Edits to a minibinder against an archaeal 4Fe-4S domain-containing protein

The target was a 4Fe-4S domain-containing protein from Archaea, with the sequence: MAIAAKTAPKAKGEDSVEIAVVDNKDKDKVAKVMHEIGAITKDERWHRDAVNVEQADFILLLGIKRSDVLGANCGACGFPTCEKMLSARSKDTTFPGPFCAFKLIDLGIAAGSAAKTASILNLDNRIMFRVGVAAKQLNLINADYILGIPVSATEKNPFFDRTKELYEQHLDQS

The starting minibinder was: GFEDLSDDDKEAYALAYIALAAKYADDNPDDNSDEFQAVIQRMINRLIEMHDHLSEDSYEVKWRAIKMILRLRRRQ

The predicted pose of the binder on its target:
Amino acid sequence: MAIAAKTAPKAKGEDSVEIAVVDNKDKDKVAKVMHEIGAITKDERWHRDAVNVEQADFILLLGIKRSDVLGANCGACGFPTCEKMLSARSKDTTFPGPFCAFKLIDLGIAAGSAAKTASILNLDNRIMFRVGVAAKQLNLINADYILGIPVSATEKNPFFDRTKELYEQHLDQS
Amino acid sequence: GFEDLSDDDKEAYALAYIALAAKYADDNPDDNSDEFQAVIQRMINRLIEMHDHLSEDSYEVKWRAIKMILRLRRRQ
Repeated sequence: MAIAAKTAPKAKGEDSVEIAVVDNKDKDKVAKVMHEIGAITKDERWHRDAVNVEQADFILLLGIKRSDVLGANCGACGFPTCEKMLSARSKDTTFPGPFCAFKLIDLGIAAGSAAKTASILNLDNRIMFRVGVAAKQLNLINADYILGIPVSATEKNPFFDRTKELYEQHLDQS
Repeated sequence: GFEDLSDDDKEAYALAYIALAAKYADDNPDDNSDEFQAVIQRMINRLIEMHDHLSEDSYEVKWRAIKMILRLRRRQ
């Protein structure tokens, strides 16, 4: 997952995506913060996503900094130049912006590449914005816009799993 | 009470209270006494109340209140 995120195609070939792996106590702190926000806001989506974090073995975090710009003065972010975008006053929101449009696209491509790798493990592939918000409040990654992917490492032993099912089936018939 | 204030007065009061809570936490960085815990619990309860009575148009102030609540809870 981390290698796949780093090798994803990016504008101008620059690698500005920050990556972190969060597990154990720090993963549990993320879920706790998400439940706290859900309780305060009365928004059940925070609790739903927090349950996915609680069920995961670890979280992959991916992020970009607000200072990360393409430098092309292209206007794609809605500002005439990168300097004007960088100097714009940020508002107090979940991820205070503005951000370079191409760096956000790079983040999305990196997250998509990481999610594709997770699908090989038969895991939830949904990229979670609310995980990123909680991770930002906990300072778990040196980034300003953050996405999170909770990951469960499914330990499958087809022989062991089949044997357990057959054994339980016979017990129920008794 | 707070609920009866105009939207502008609610925002001003909430911002002042958030600043007070931040100063209290900053002035007592290592305090873990029962008195400190009682004070921050009262601040948390008040911040939740103000959040609930702020208009949805006050998004930035509501979000700042949430962040302060989270910060204070890390001290518990």

None of these binders was made or tested, and all structures and binding effects are computed predictions.

The first candidate carried R64K and R73Y, both in the binder's third helix. R64 had rested against the target's D92, and R73 had only grazed the target's E36. This binder was predicted to bind far more weakly than the starting design, which remained the running best. It had no reliable pose, so its contacts could not explain the drop, and neither edit could be blamed alone.

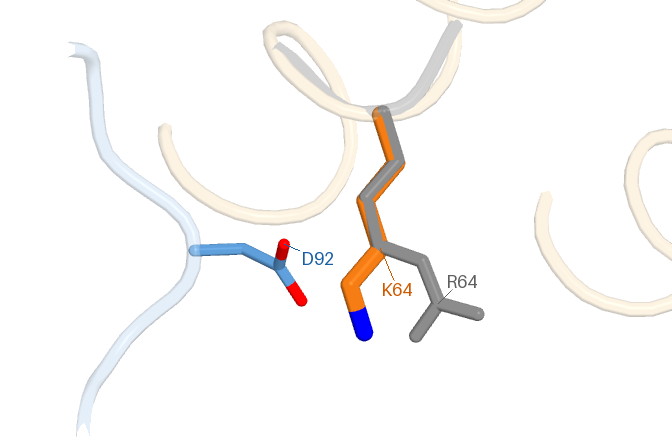
R64K laid onto the earlier design's pose near target D92, with the old side chain gray, the new one orange and the target's residues blue. Throughout, dashed lines are the polar contacts of just the one model drawn; the text follows the consensus of the predictions, so the two can differ.

The second candidate paired I66A with R73V. In the third helix, I66 had packed against the target's I40, while R73 lay at the edge of E36. Relative to the running best, the pair made the predicted interaction much weaker, and no dependable pose emerged. Alanine may have left too little side chain to cover I40, and the β-branched valine suits helices poorly, but the effects could not be separated.

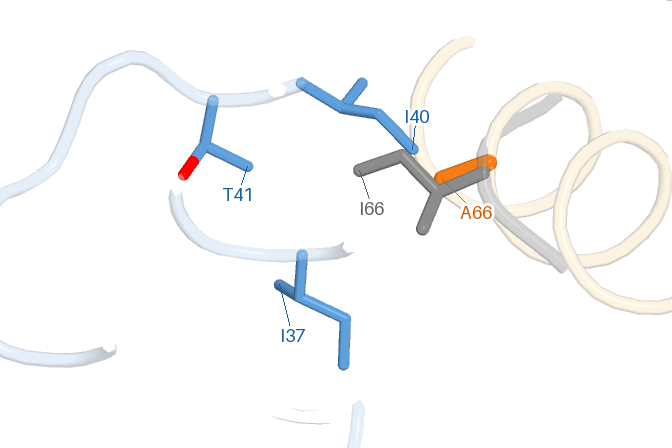
I66A laid onto the earlier design's pose, with target I37, I40 and T41.

The third candidate made E60K and K67Q, in the part of the third helix facing a target loop. E60 had touched that loop's K91 and D92 and hydrogen-bonded to the D92 backbone, despite lying near D92's like charge. K67 had formed a salt bridge with D92 and packed against the target's Q137. Together the edits were a large predicted loss for binding, leaving the binder's placement uncertain. Lysine cannot accept a hydrogen bond as glutamate does, and neutral glutamine cannot form a salt bridge, so either edit could have loosened the hold on the loop.

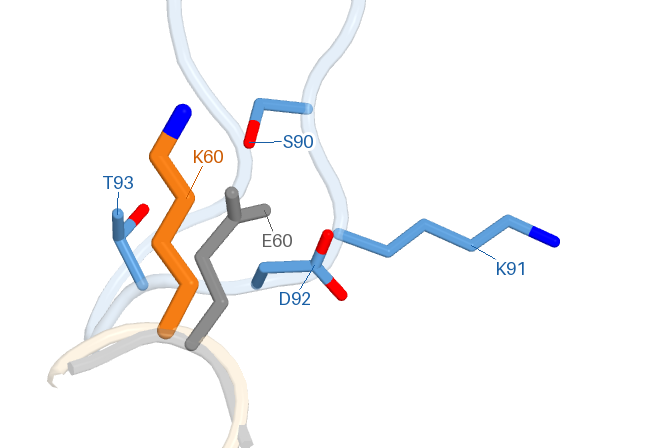
E60K beside target S90, K91, D92 and T93.

The fourth candidate combined Y59V, R64K and R75L in the third helix. Y59 had packed against the target's T93 and R64 against D92, while R75 had no lasting contact. This binder was predicted to bind more strongly and became the running best. V59 still met T93, K64 only brushed D92, and L75 stayed clear of the target. These contacts did not explain the gain, and no single edit could take the credit. They came, however, with a lysine at 64, showing that R64K was tolerable in this setting.

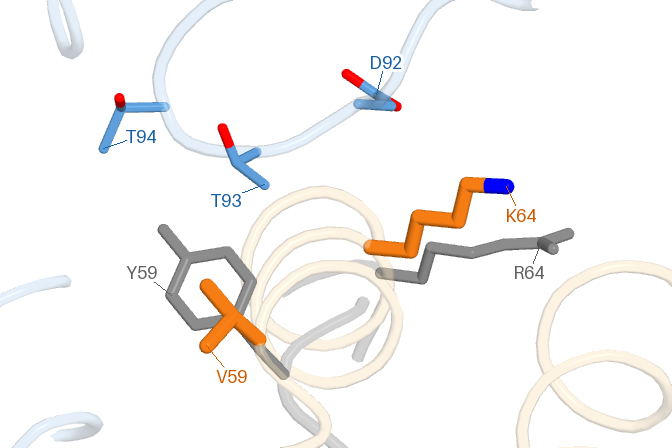
Y59V and R64K with target D92, T93 and T94.

The fifth candidate changed only the lysine that brushed the target's D92, through K64G. Relative to the running best, this made the modelled interaction weaker. G64 made no stable contact. Farther along the helix, the binder's R73 gained a salt bridge with the target's E36, while R74 lost its own bridge to E36 and its proximity to the target's K32. Since the lysine had touched so little, a plausible cause was glycine's flexibility, which can destabilize a helix.

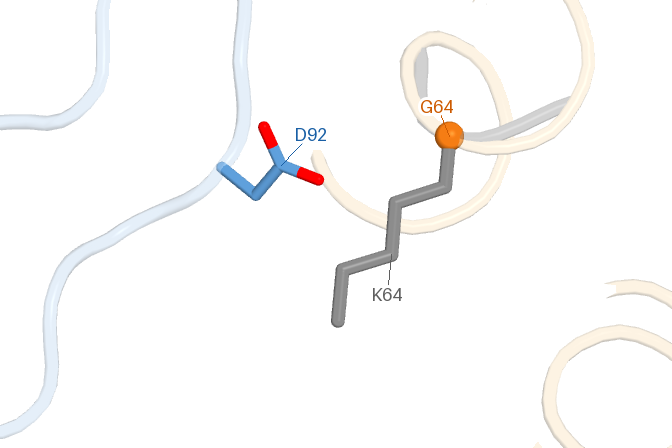
K64G near target D92.

The sixth candidate was E60D. In the running best, E60 formed a salt bridge with the target's R89, packed against K91 and hydrogen-bonded to the backbone of D92. The edit was a predicted loss for binding. D60 kept only the K91 contact, and the binder's V59 came away from T93. Aspartate has the same charge but is one methylene shorter, which suggested that the acid needed glutamate's reach to engage the loop.

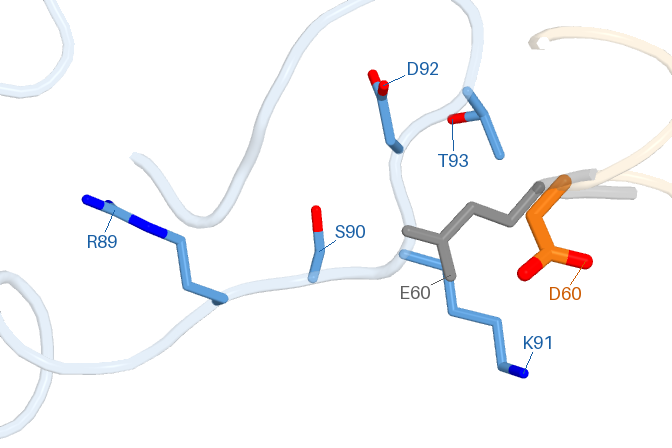
E60D facing the target loop from R89 to T93.

The seventh candidate carried V59L and K64R, where V59 had packed against the target's T93 and K64 had lightly touched D92. This binder was expected to bind about as strongly as the running best, which was kept. L59 packed against T93 as valine had, and R64 made fuller contact with D92. Unless the edits offset each other, there seemed to be little to choose between these aliphatic residues at 59 or these basic residues at 64.

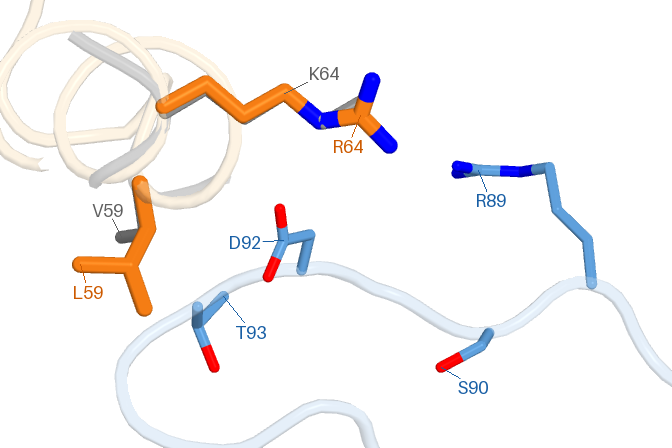
V59L and K64R with target R89, S90, D92 and T93.

The eighth candidate introduced Y13E in the binder's first helix, where the tyrosine had no regular contact with the target. Relative to the running best, Y13E made the predicted interaction stronger, and it was carried forward. E13 did not reach the target either, and the binder's V59 lost its contact with T93. The contacts offered no explanation, though an indirect effect through the binder's fold or charge was possible.

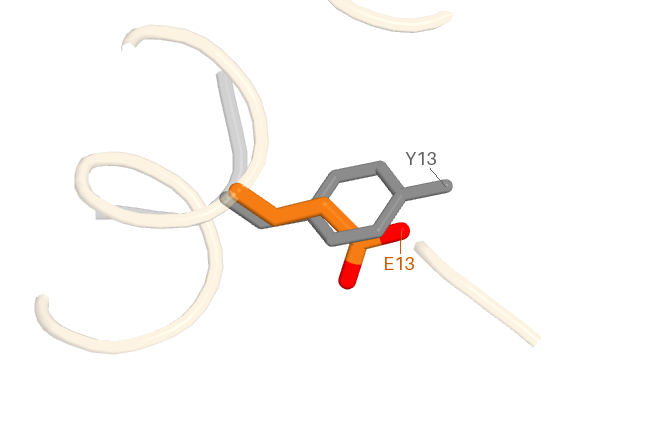
Y13E, with no target residue close enough to be drawn.

The ninth candidate made E3D in a loop near the binder's N-terminus, E13F in the first helix and A38E in the second. None of the old residues had consistently touched the target. The set was a loss for predicted binding and was dropped. The new residues also stayed off the interface. Returning an aromatic ring to position 13 may have undone the previous gain, but the other edits could also have been responsible.

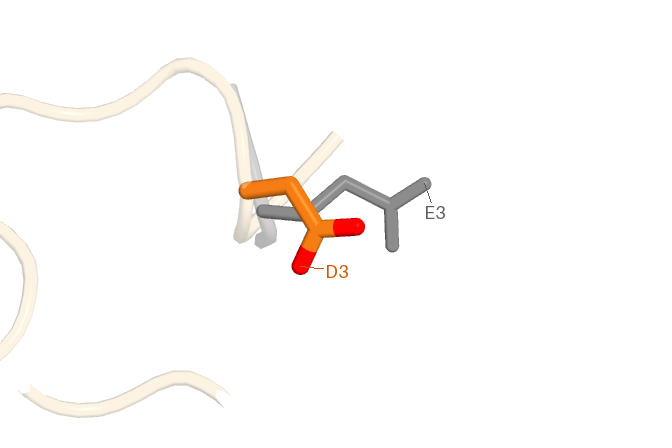
E3D, with no target residue near enough to appear.

The tenth candidate combined E60Y, W63Y and K67L in the third helix. E60 had bridged to the target's R89, touched K91 and D92, and bonded to the D92 backbone. W63 had packed against the target's I37, W46, T93 and T94. K67 had bridged to D92, bonded to the T93 backbone and touched Q137. This binder was predicted to bind far more weakly than the running best, and it found no convincing pose. Removing both charged partners of the loop while shrinking the central aromatic ring probably cost too much, although the share of each edit was unknown.

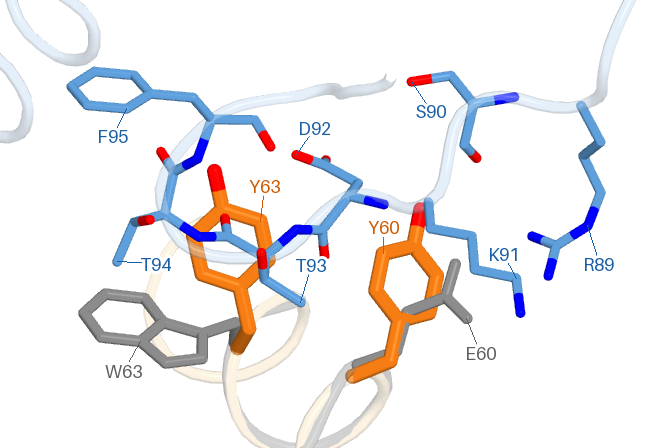
W63Y and E60Y laid onto the earlier design's pose, with target residues R89 to F95.

The eleventh candidate carried I48L and E49F in the second helix, where neither old residue had a persistent target contact. Relative to the running best, the pair made the computed interaction stronger, and both edits were kept. L48 now packed against the target's I40, while F49 remained off the interface. Leucine branches farther from the backbone than isoleucine, which may have let it join the hydrophobic cover over I40. An indirect contribution from F49 could not be excluded.

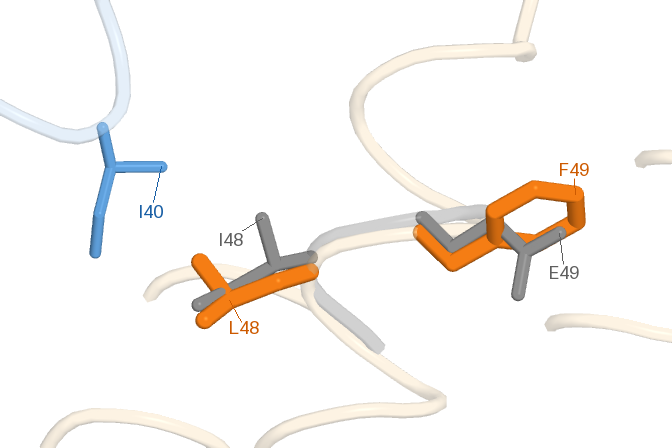
I48L and E49F near target I40.

The twelfth candidate made L48F and D52Y in the same helix. L48 had packed against the target's I40, and D52 had formed a salt bridge with the target's K42. The pair was a large predicted loss for binding. F48 still met I40, but Y52 scarcely reached K42. Elsewhere, the binder's W63 gained contact with the target's V133, E60 lost its bond to the D92 backbone, and K64 and R74 moved away from the like charges of R89 and K32. The lost salt bridge was a likely cause, and the bulkier rings may also have shifted the binder.

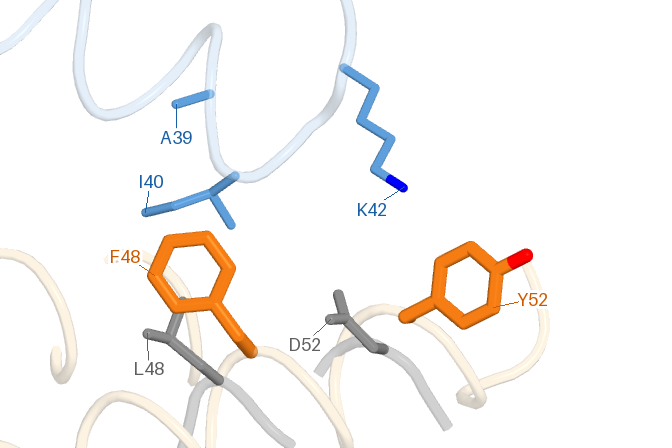
L48F and D52Y with target A39, I40 and K42.

The thirteenth candidate placed leucines in the third helix through E60L and K64L. E60 had held the target's R89 and the D92 backbone, whereas K64 sat near the like charge of R89. This binder was predicted to bind far more weakly than the running best. L60 packed against the target's K91, D92 and T93, L64 grazed D92, and the binder's W63 picked up V133. Nonpolar packing on this charged loop apparently could not replace glutamate's polar bonds, even with the repulsion at 64 removed.

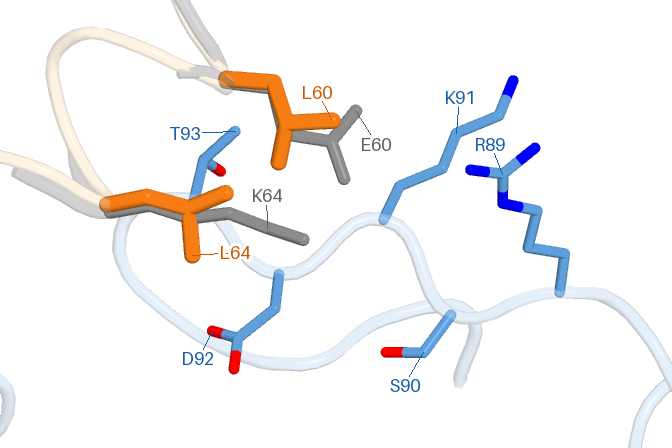
E60L and K64L against the target loop from R89 to T93.

The fourteenth candidate combined H51F in the second helix with K64I and L70D in the third. H51 had packed against the target's I40, K64 lay near R89, and L70 had touched V33, E36, I37 and Q137. Relative to the running best, the edits made the predicted interaction much weaker, with no trustworthy pose. L70D was the most natural suspect, since it would put an acid against hydrophobic residues and beside the acidic E36, but it was not tried alone.

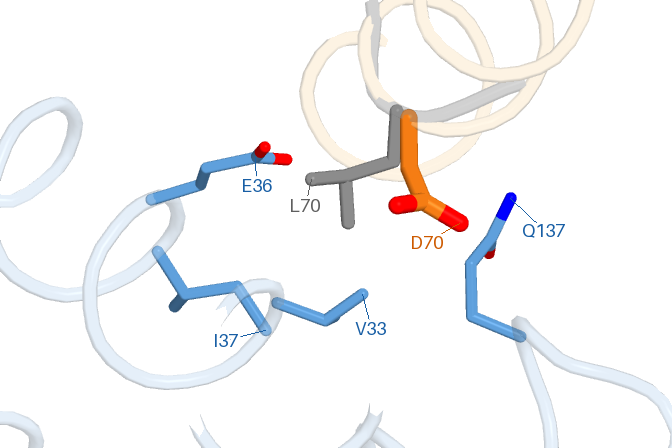
L70D laid onto the earlier design's pose, with target V33, E36, I37 and Q137.

The fifteenth candidate was I66L, at a third-helix position that packed against the target's I40. The edit was predicted to be roughly binding-neutral and was not kept. L66 retained I40 and also reached the target's I37. Either side chain seemed able to cover this hydrophobic patch, and the added contact brought no evident benefit.

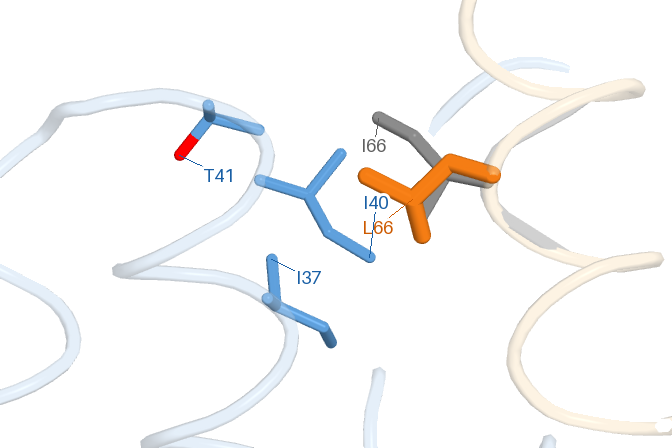
I66L beside target I37, I40 and T41.

The seventeenth-position numbering aside, the sixteenth candidate was E60G, removing the side chain that bridged to the target's R89 and bonded to the D92 backbone. This binder was predicted to bind more weakly than the running best. G60 only skimmed D92 and T93, and the binder's K64 no longer lay near R89. As with E60D, losing glutamate's polar bonds was the likely reason, perhaps compounded here by a more flexible helix.

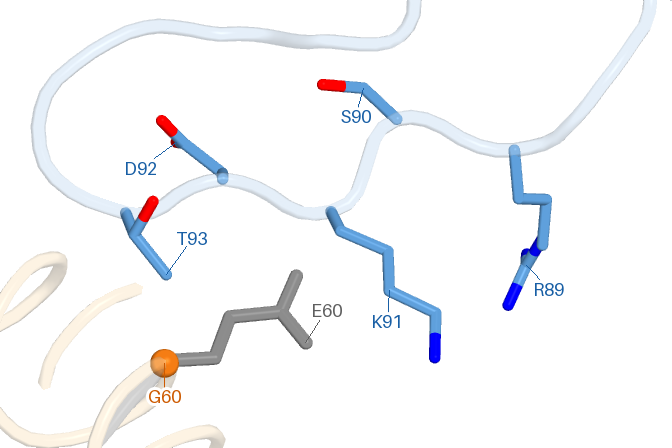
E60G facing target R89, S90, K91, D92 and T93.

The seventeenth candidate paired I66L with R73Y. I66 had packed against the target's I40, and in the running best R73 formed a salt bridge with the target's E36. Relative to that design, the pair made the predicted interaction neither clearly stronger nor weaker. L66 again met I37 and I40, Y73 packed against E36, and the binder's W63 lost contact with I37. Because I66L alone had been neutral, the R73 bridge appeared dispensable, perhaps because R74 also paired with E36. Both edits of the first candidate had thus been tolerated in other settings, leaving its drop unexplained.

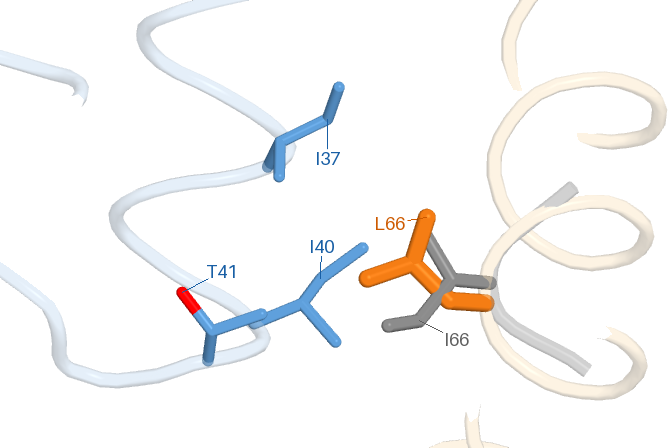
I66L with target I37, I40 and T41.

The best design overall was the eleventh candidate, carrying Y13E, I48L, E49F, Y59V, R64K and R75L. It had a confidently modelled interface and was predicted to bind far more strongly than the start. Its sequence was: GFEDLSDDDKEAEALAYIALAAKYADDNPDDNSDEFQAVIQRMINRLLFMHDHLSEDSVEVKWKAIKMILRLRRLQ

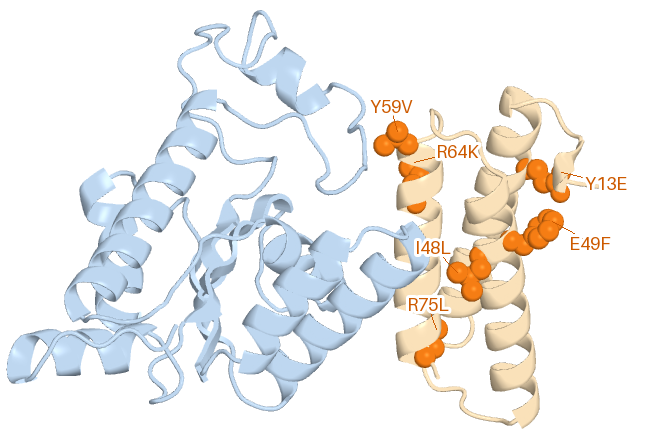
The final complex, with the target pale blue, the binder pale orange and the side chains that differ from the start as orange spheres.

The predictions favored hydrophobic cover over the target's V33, I37 and I40, with charged partners around it. Binder residues L48, H51, I66 and I69 gathered on I40, with leucine serving equally well at 66, while L70 covered V33 and I37. The large ring of W63 spanned the target's I37, W46, T93 and T94. At the target's loop, the clearest preference was for glutamate at 60, long enough to reach R89 and the D92 backbone. The favored designs also kept K67 against D92 and the T93 and T94 backbone, D52 against K42, and R74 against E36. Positions 59, 64 and 73 allowed some variation, and glutamate was preferred to tyrosine at 13 for reasons the contacts did not reveal.

The predictions argued against shortening or removing the acid at 60 and against glycine at 64. Less directly, because these edits came only in combinations, they discouraged alanine at 66, an acid at 70, a smaller ring at 63, bulky aromatics at 48 and 52, and loss of the positive charge at 67.